# Substitutions in an antibody Fv directed at a UPF0033 domain-containing protein

Target, a UPF0033 domain-containing protein from the TACK group: MSSLKIYKELDLTSSSCAGPIGELSSVIDELRDGEAVKVILGDEATKKDITLWSKKKGLKIVQESQEGSKYVLLISK

Starting Fv: VH: QVQLVQSGAEVKKPGASVKVSCKAFGYTFTKSVIHWVRQAPGQGLEWVGWIHPSIDFARYAQKFQGRVTMTRDTSISTAYMELSRLRSDDTAVYYCARMPDDKTARLDSWGQGTMVTVSS VL: DIQMTQSPSSVSASVGDRVTIACQASQYVDNWLNWYQQRPGKAPQLLIYKASNLQSGVPSRFSGSGSGTDFTLTINSLQPEDFATYYCQQGKSTNSTFGGGTKLEIK

Binder residues carry the prefix H: (heavy) or L: (light), and target residues have none. Numbering is sequential along each chain. All structures are computed, and each reported effect rests on a prediction of the interface rather than a measurement.

The site comprises a loop around S14–A18 and helical surfaces bearing I21, D49, L52, W53 and K56. In the starting model, CDR-H2 covers most of the helical part, while CDR-H3 and the light chain meet the loop. Each candidate is compared with its parent, the best design so far. Substitutions come in pairs, so their individual roles are inferred.

## H:F57S and H:R59Q

If H:F57S and H:R59Q are introduced, binding is predicted to weaken. In the parent, H:F57 lies against I21, D49, L52 and W53, and H:R59 forms a salt bridge with D49. The candidate cannot be placed reliably, but losing both aromatic surface and a complementary charge is a plausible cause.

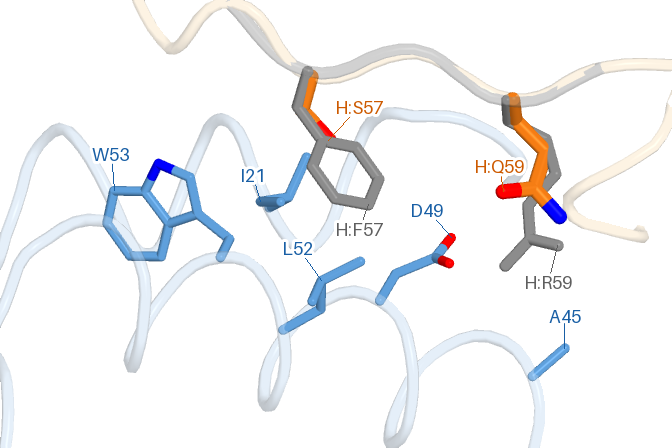
H:F57S and H:R59Q overlaid on the parent's pose near I21, D49 and W53, with old side chains gray, new ones orange and target residues blue. In every panel, a dashed line is a polar contact in that particular model; the description keeps to bonds found in a majority of the models.

## H:I55D and H:R59Q

With H:I55D and H:R59Q, the modelled interaction is disfavoured, and its geometry is uncertain. Aspartate would put a charge where H:I55 meets the nonpolar I21 and W53, while glutamine cannot keep the salt bridge to D49.

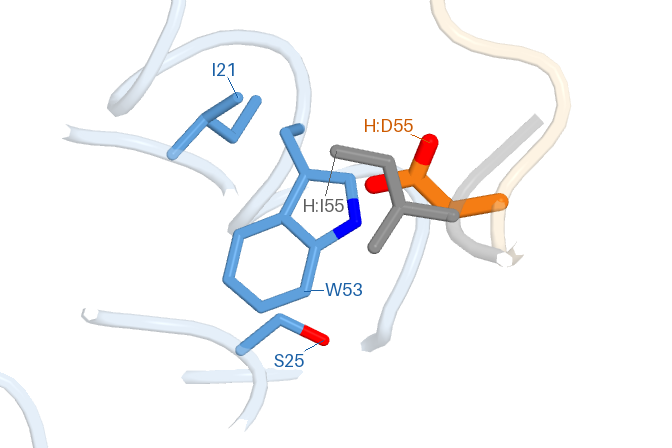
H:I55D overlaid on the parent's pose beside I21, S25 and W53.

## L:G91K and L:T94F

L:G91K with L:T94F likely disfavours complex formation. In the parent's CDR-L3, L:G91 makes a backbone hydrogen bond to S16, and L:T94 touches A45 and hydrogen-bonds to D49. No dependable pose emerges, but both larger side chains may crowd the interface.

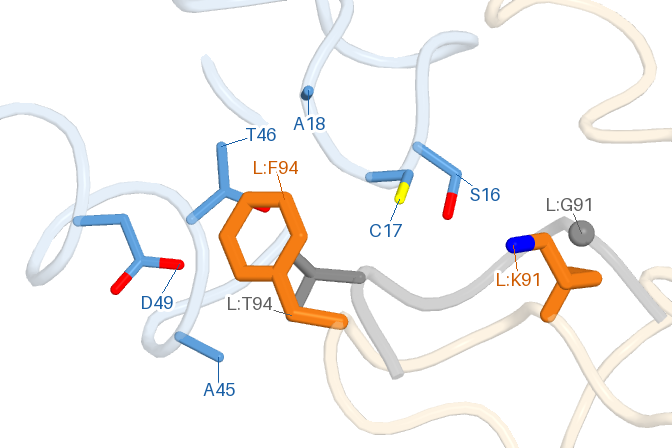
L:G91K and L:T94F with S16, C17, A45 and D49.

## H:F57N and H:M99L

For H:F57N with H:M99L, predicted binding deteriorates sharply. Asparagine probably cannot replace the ring that spans I21, L52 and W53, and branched leucine may not reach C17 as methionine does. The new contacts are unresolved.

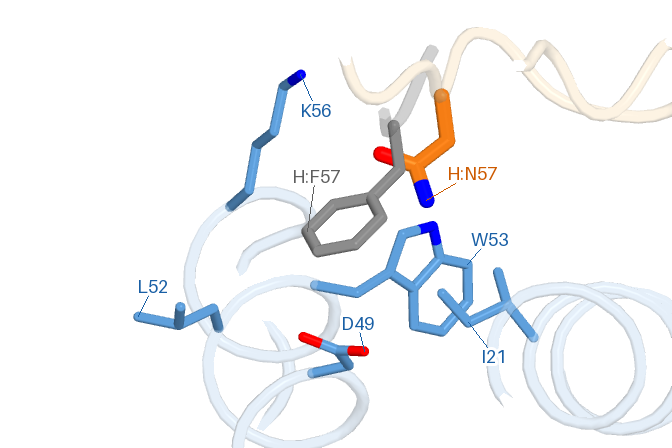
H:F57N with I21, D49, L52 and W53.

## H:I55T and H:D56S

Modelled with the target, the H:I55T, H:D56S candidate appears to be a weaker binder. Threonine offers I21 and W53 less nonpolar surface than isoleucine. The parent's hydrogen bond from H:D56 to K56 involves backbone, and without a reliable pose the effect of serine is unclear.

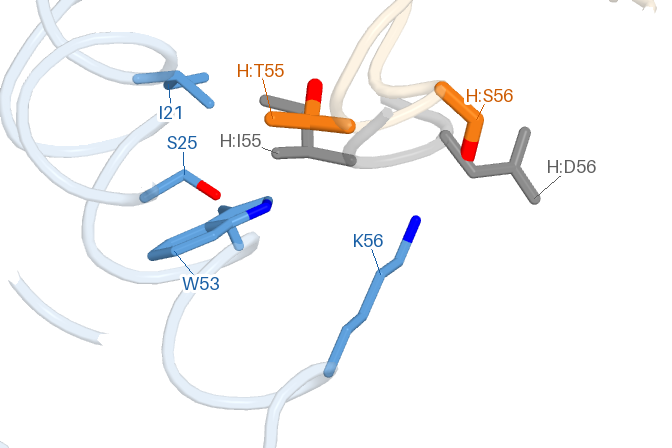
H:I55T and H:D56S with I21, W53 and K56.

## H:I55T and H:R59I

If H:I55T is paired with H:R59I, binding is expected to weaken. The arrangement is uncertain, but the pair plausibly mismatches both surfaces, offering a hydroxyl to I21 and W53 and a hydrocarbon to the carboxylate of D49.

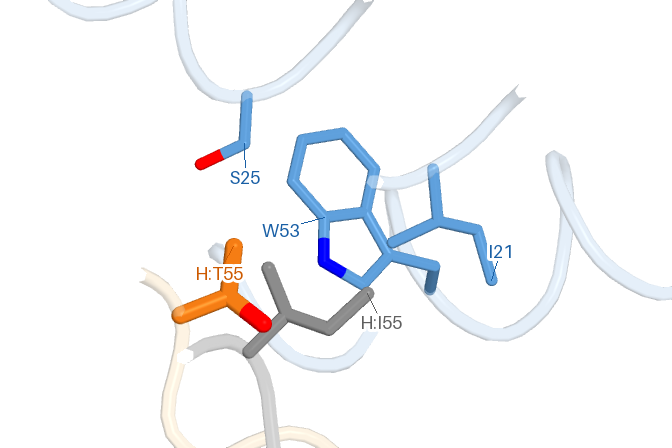
H:I55T with I21, S25 and W53.

## H:V33W and H:D56Q

With H:V33W and H:D56Q, the predicted interaction is strongly disfavoured. H:V33 in CDR-H1 rests against A18, where an indole may not fit, and glutamine removes a negative charge near K56. The model is too uncertain to confirm either explanation.

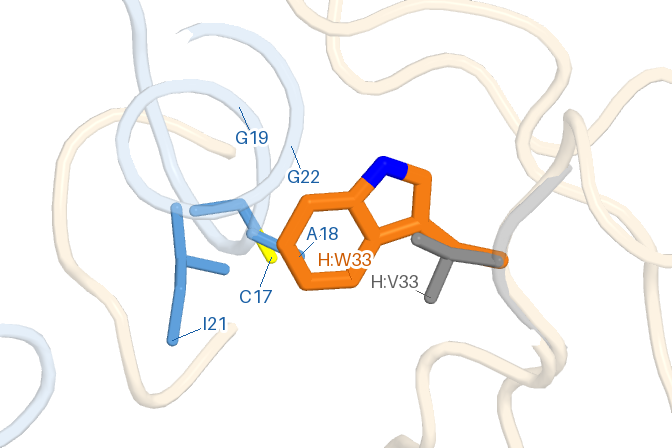
H:V33W overlaid on the parent's pose near C17, A18 and G19.

## H:I55R and L:T94E

H:I55R with L:T94E likely disfavours complex formation by a wide margin. No pose is well supported, but arginine would bring charge to the I21–W53 patch, and glutamate would replace a hydrogen-bond partner of D49 with a like charge.

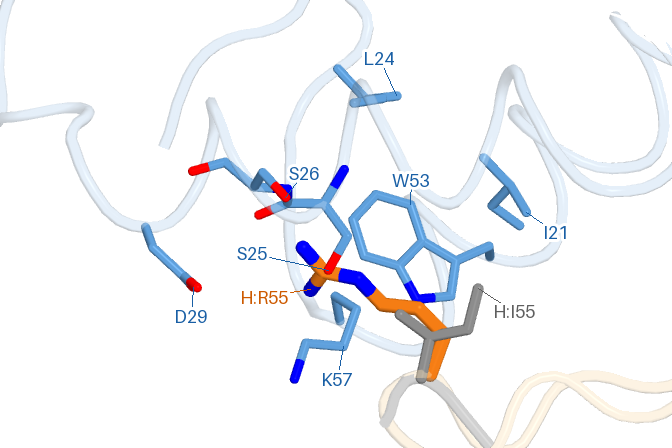
H:I55R overlaid on the parent's pose near I21, S25 and W53.

## H:W50R and L:S93Y

For H:W50R with L:S93Y, computed binding deteriorates greatly, and the starting Fv remains the parent. H:W50 covers C17 and A18, whereas L:S93 only grazes C17. The candidate's contacts cannot be assigned, but a flexible, charged arginine seems a poor cover for these small, largely nonpolar residues.

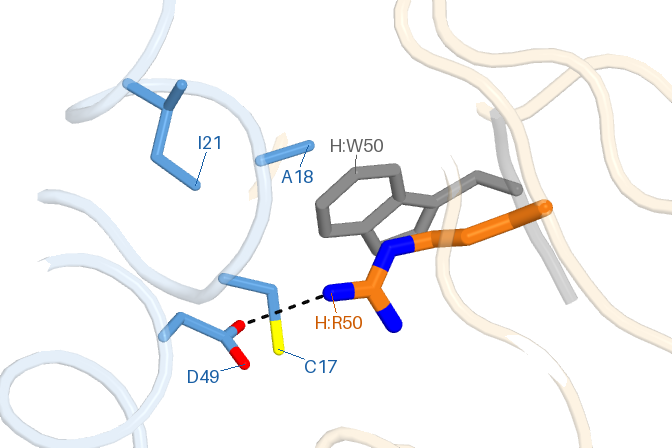
H:W50R with C17, A18, I21 and D49.

## H:D102T and L:T94A

The H:D102T, L:T94A candidate is modelled as a much stronger binder and becomes the parent. In CDR-H3, H:D102 sits close to the like-charged E23. Threonine removes that charge, keeps the backbone pairing with S16 and the contact with G19, and adds a hydrogen bond to S15.

L:A94 gives up the hydrogen bond to D49, still touches A45 and gains a backbone hydrogen bond to D43. Elsewhere, H:R59 meets A45 and bonds to its backbone, L:K92 bonds to the backbone of G42, and H:V33 leaves A18. Relief of repulsion and a better seating of CDR-L3 may both contribute.

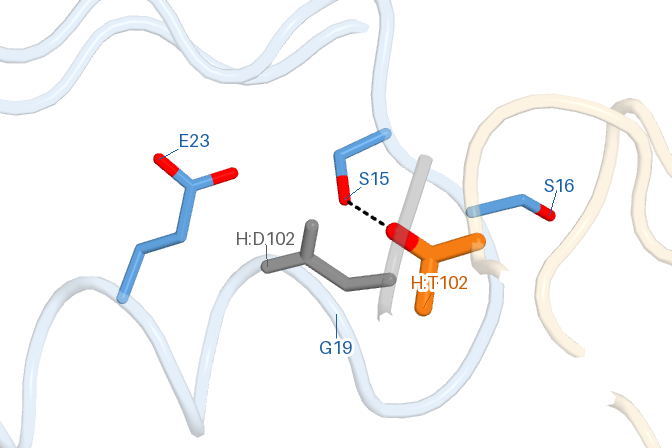
H:D102T with S15, S16, G19 and E23.

## H:W50F and H:R59V

If H:W50F and H:R59V are introduced, binding is predicted to weaken greatly. Valine cannot reproduce arginine's salt bridge to D49 or its hydrogen bond to A45, and phenylalanine offers C17 and A18 a smaller ring. This reading rests on the parent, as the candidate has no trustworthy pose.

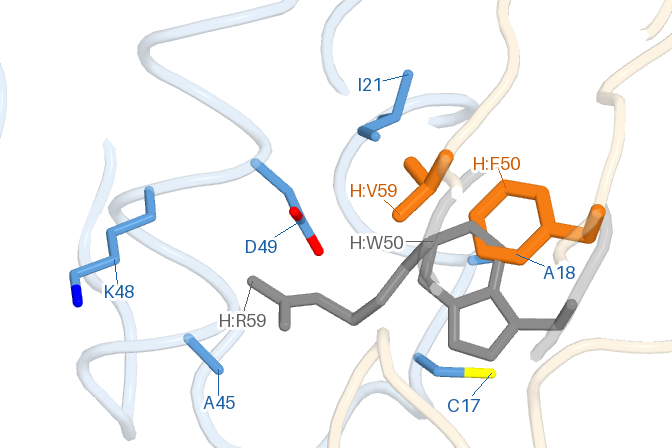
H:W50F and H:R59V with C17, A18, A45 and D49.

## H:W50L and L:S93Y

With H:W50L and L:S93Y, the modelled interaction is strongly disfavoured. Leucine retains A18 but loses C17, while tyrosine rests against D43, which serine only skims. Contacts from H:F57 to L52 and H:R59 to A45 lapse, apart from the arginine's hydrogen bond, and L:G91 no longer bonds to S16. The pair appears to loosen the wider interface.

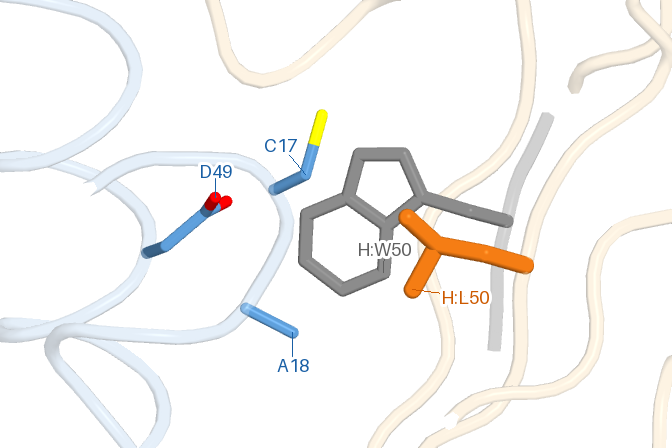
H:W50L with C17, A18 and D49.

## H:H52Y and H:I55L

H:H52Y with H:I55L likely favours complex formation, and both are carried forward. Histidine touches only A18, whereas tyrosine also reaches I21 and G22. Leucine extends the contact at H:55 from I21 alone in this parent to S25 and W53 as well.

H:D56 gains a salt bridge and a backbone hydrogen bond with K56. H:T102 changes its backbone bonding to S16 and loses its bond to S15, and L:K92 releases G42. Fuller coverage of the helical surface presumably outweighs these losses.

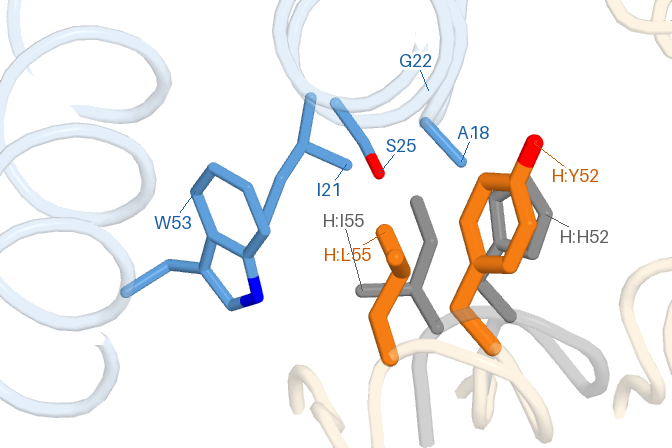
H:H52Y and H:I55L with A18, I21, G22, S25 and W53.

## H:M99L and H:A105L

For H:M99L with H:A105L, predicted binding deteriorates relative to the parent. Within CDR-H3, H:L99 loses methionine's contact with C17, and H:L105 takes it up from a previously marginal position. L:A94 also settles against A45. These contacts do not readily explain the decline.

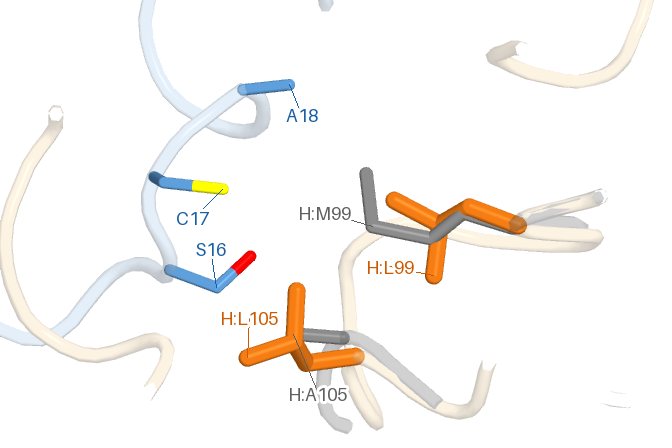
H:M99L and H:A105L with S16, C17 and A18.

## H:T102V and L:A94T

The H:T102V, L:A94T candidate is modelled as a much weaker binder. Valine still meets A18 and G19, but the backbone hydrogen bond to S16 disappears. L:T94 regains its bond to D49, while H:Y52 loses I21, H:L55 loses W53 and H:R59 loses its bond to A45. The missing hydroxyl at H:102, the added bulk at L:94, or both may shift the Fv.

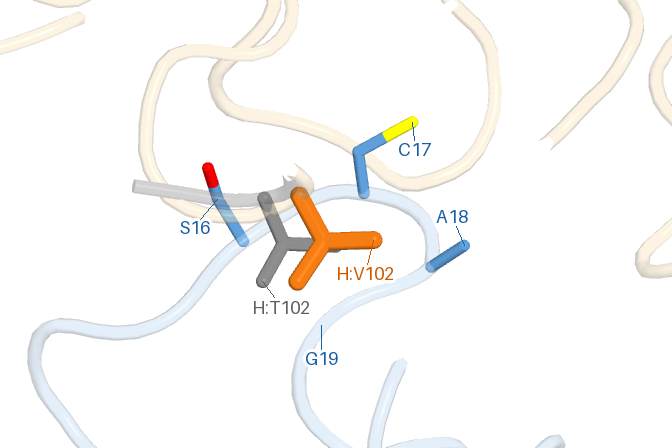
H:T102V with S16, A18 and G19.

## H:L55F and L:S93V

If H:L55F and L:S93V are introduced, binding is expected to weaken markedly. Phenylalanine keeps leucine's partners and adds G22, L:V93 reaches D43, and L:A94 meets A45, but the H:D56 salt bridge to K56 breaks. The contacts explain so large a drop only in part, and the bulkier residues may fit with strain.

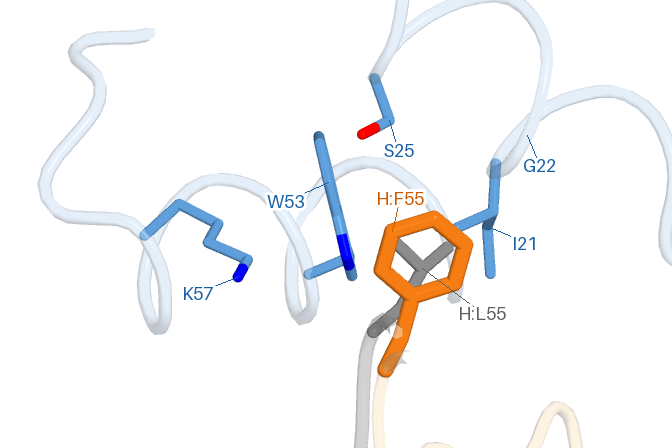
H:L55F with I21, G22, S25 and W53.

## H:W50Y and H:Y52N

With H:W50Y and H:Y52N, the computed interaction is strongly disfavoured. H:Y50 touches C17 and A18, where this parent's tryptophan touches only A18, but H:N52 loses tyrosine's hold on A18, I21 and G22. H:L55 also leaves W53, H:F57 leaves L52, and the salt bridge to K56 is lost, suggesting that CDR-H2 loosens as a whole.

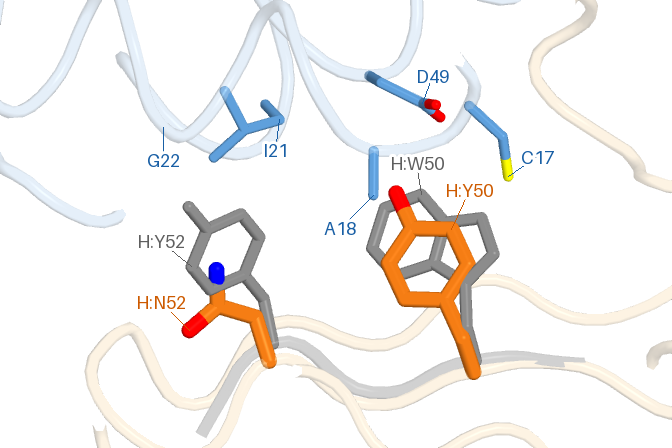
H:W50Y and H:Y52N with C17, A18, I21 and G22.

## L:W32Y and L:G91A

L:W32Y with L:G91A likely favours complex formation, and both are kept. In CDR-L1, tyrosine preserves tryptophan's contacts with S15 and S16 and adds a hydrogen bond to the backbone of S14. Alanine retains glycine's backbone pairing with C17, and L:K92 gains a bond to the backbone of S15. The benefit plausibly comes from satisfying more of the loop's exposed polar groups.

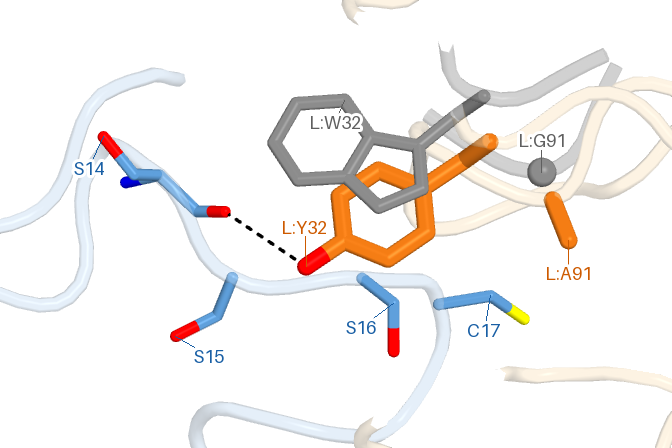
L:W32Y and L:G91A with S14, S15, S16 and C17.

## Final design

The best design carries H:H52Y, H:I55L, H:D102T, L:W32Y, L:G91A and L:T94A. Its interface is confidently modelled, and its predicted binding is far better than that of the starting Fv.

Final Fv: VH: QVQLVQSGAEVKKPGASVKVSCKAFGYTFTKSVIHWVRQAPGQGLEWVGWIYPSLDFARYAQKFQGRVTMTRDTSISTAYMELSRLRSDDTAVYYCARMPDTKTARLDSWGQGTMVTVSS VL: DIQMTQSPSSVSASVGDRVTIACQASQYVDNYLNWYQQRPGKAPQLLIYKASNLQSGVPSRFSGSGSGTDFTLTINSLQPEDFATYYCQQAKSANSTFGGGTKLEIK

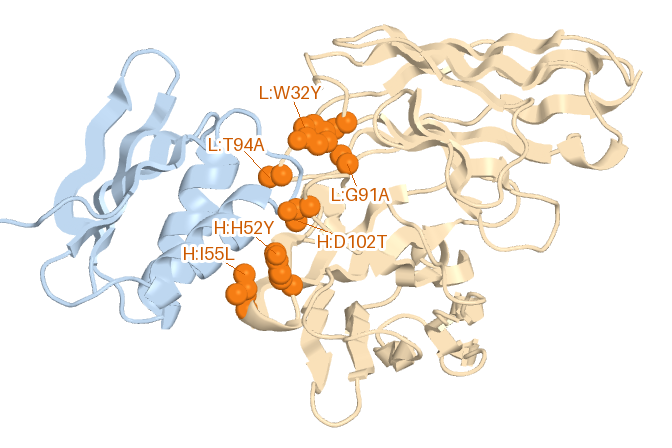
The final complex, with the target pale blue, the binder pale orange and side chains that differ from the start as orange spheres.

## What the predictions favour

On the helical surface, the predictions favour aromatic and aliphatic cover from CDR-H2: H:W50 over C17 and A18, H:Y52 over A18, I21 and G22, and H:L55 and H:F57 against I21 and W53. Complementary charges flank this patch, with H:R59 facing D49 and H:D56 facing K56.

Along the T13–C17 loop, they favour hydrogen bonds, largely involving backbone, from a neutral, polar H:T102 and from L:Y32, L:A91 and L:K92. Small side chains appear to suit L:91 and L:94.

Features to avoid, each seen only within a pair of substitutions, are acidic residues near E23 or D49, polar or charged residues at H:55 and H:57, replacement of H:W50 or H:R59, and much added bulk at H:33, H:55 or in CDR-L3. Extra contacts alone do not ensure better predicted binding.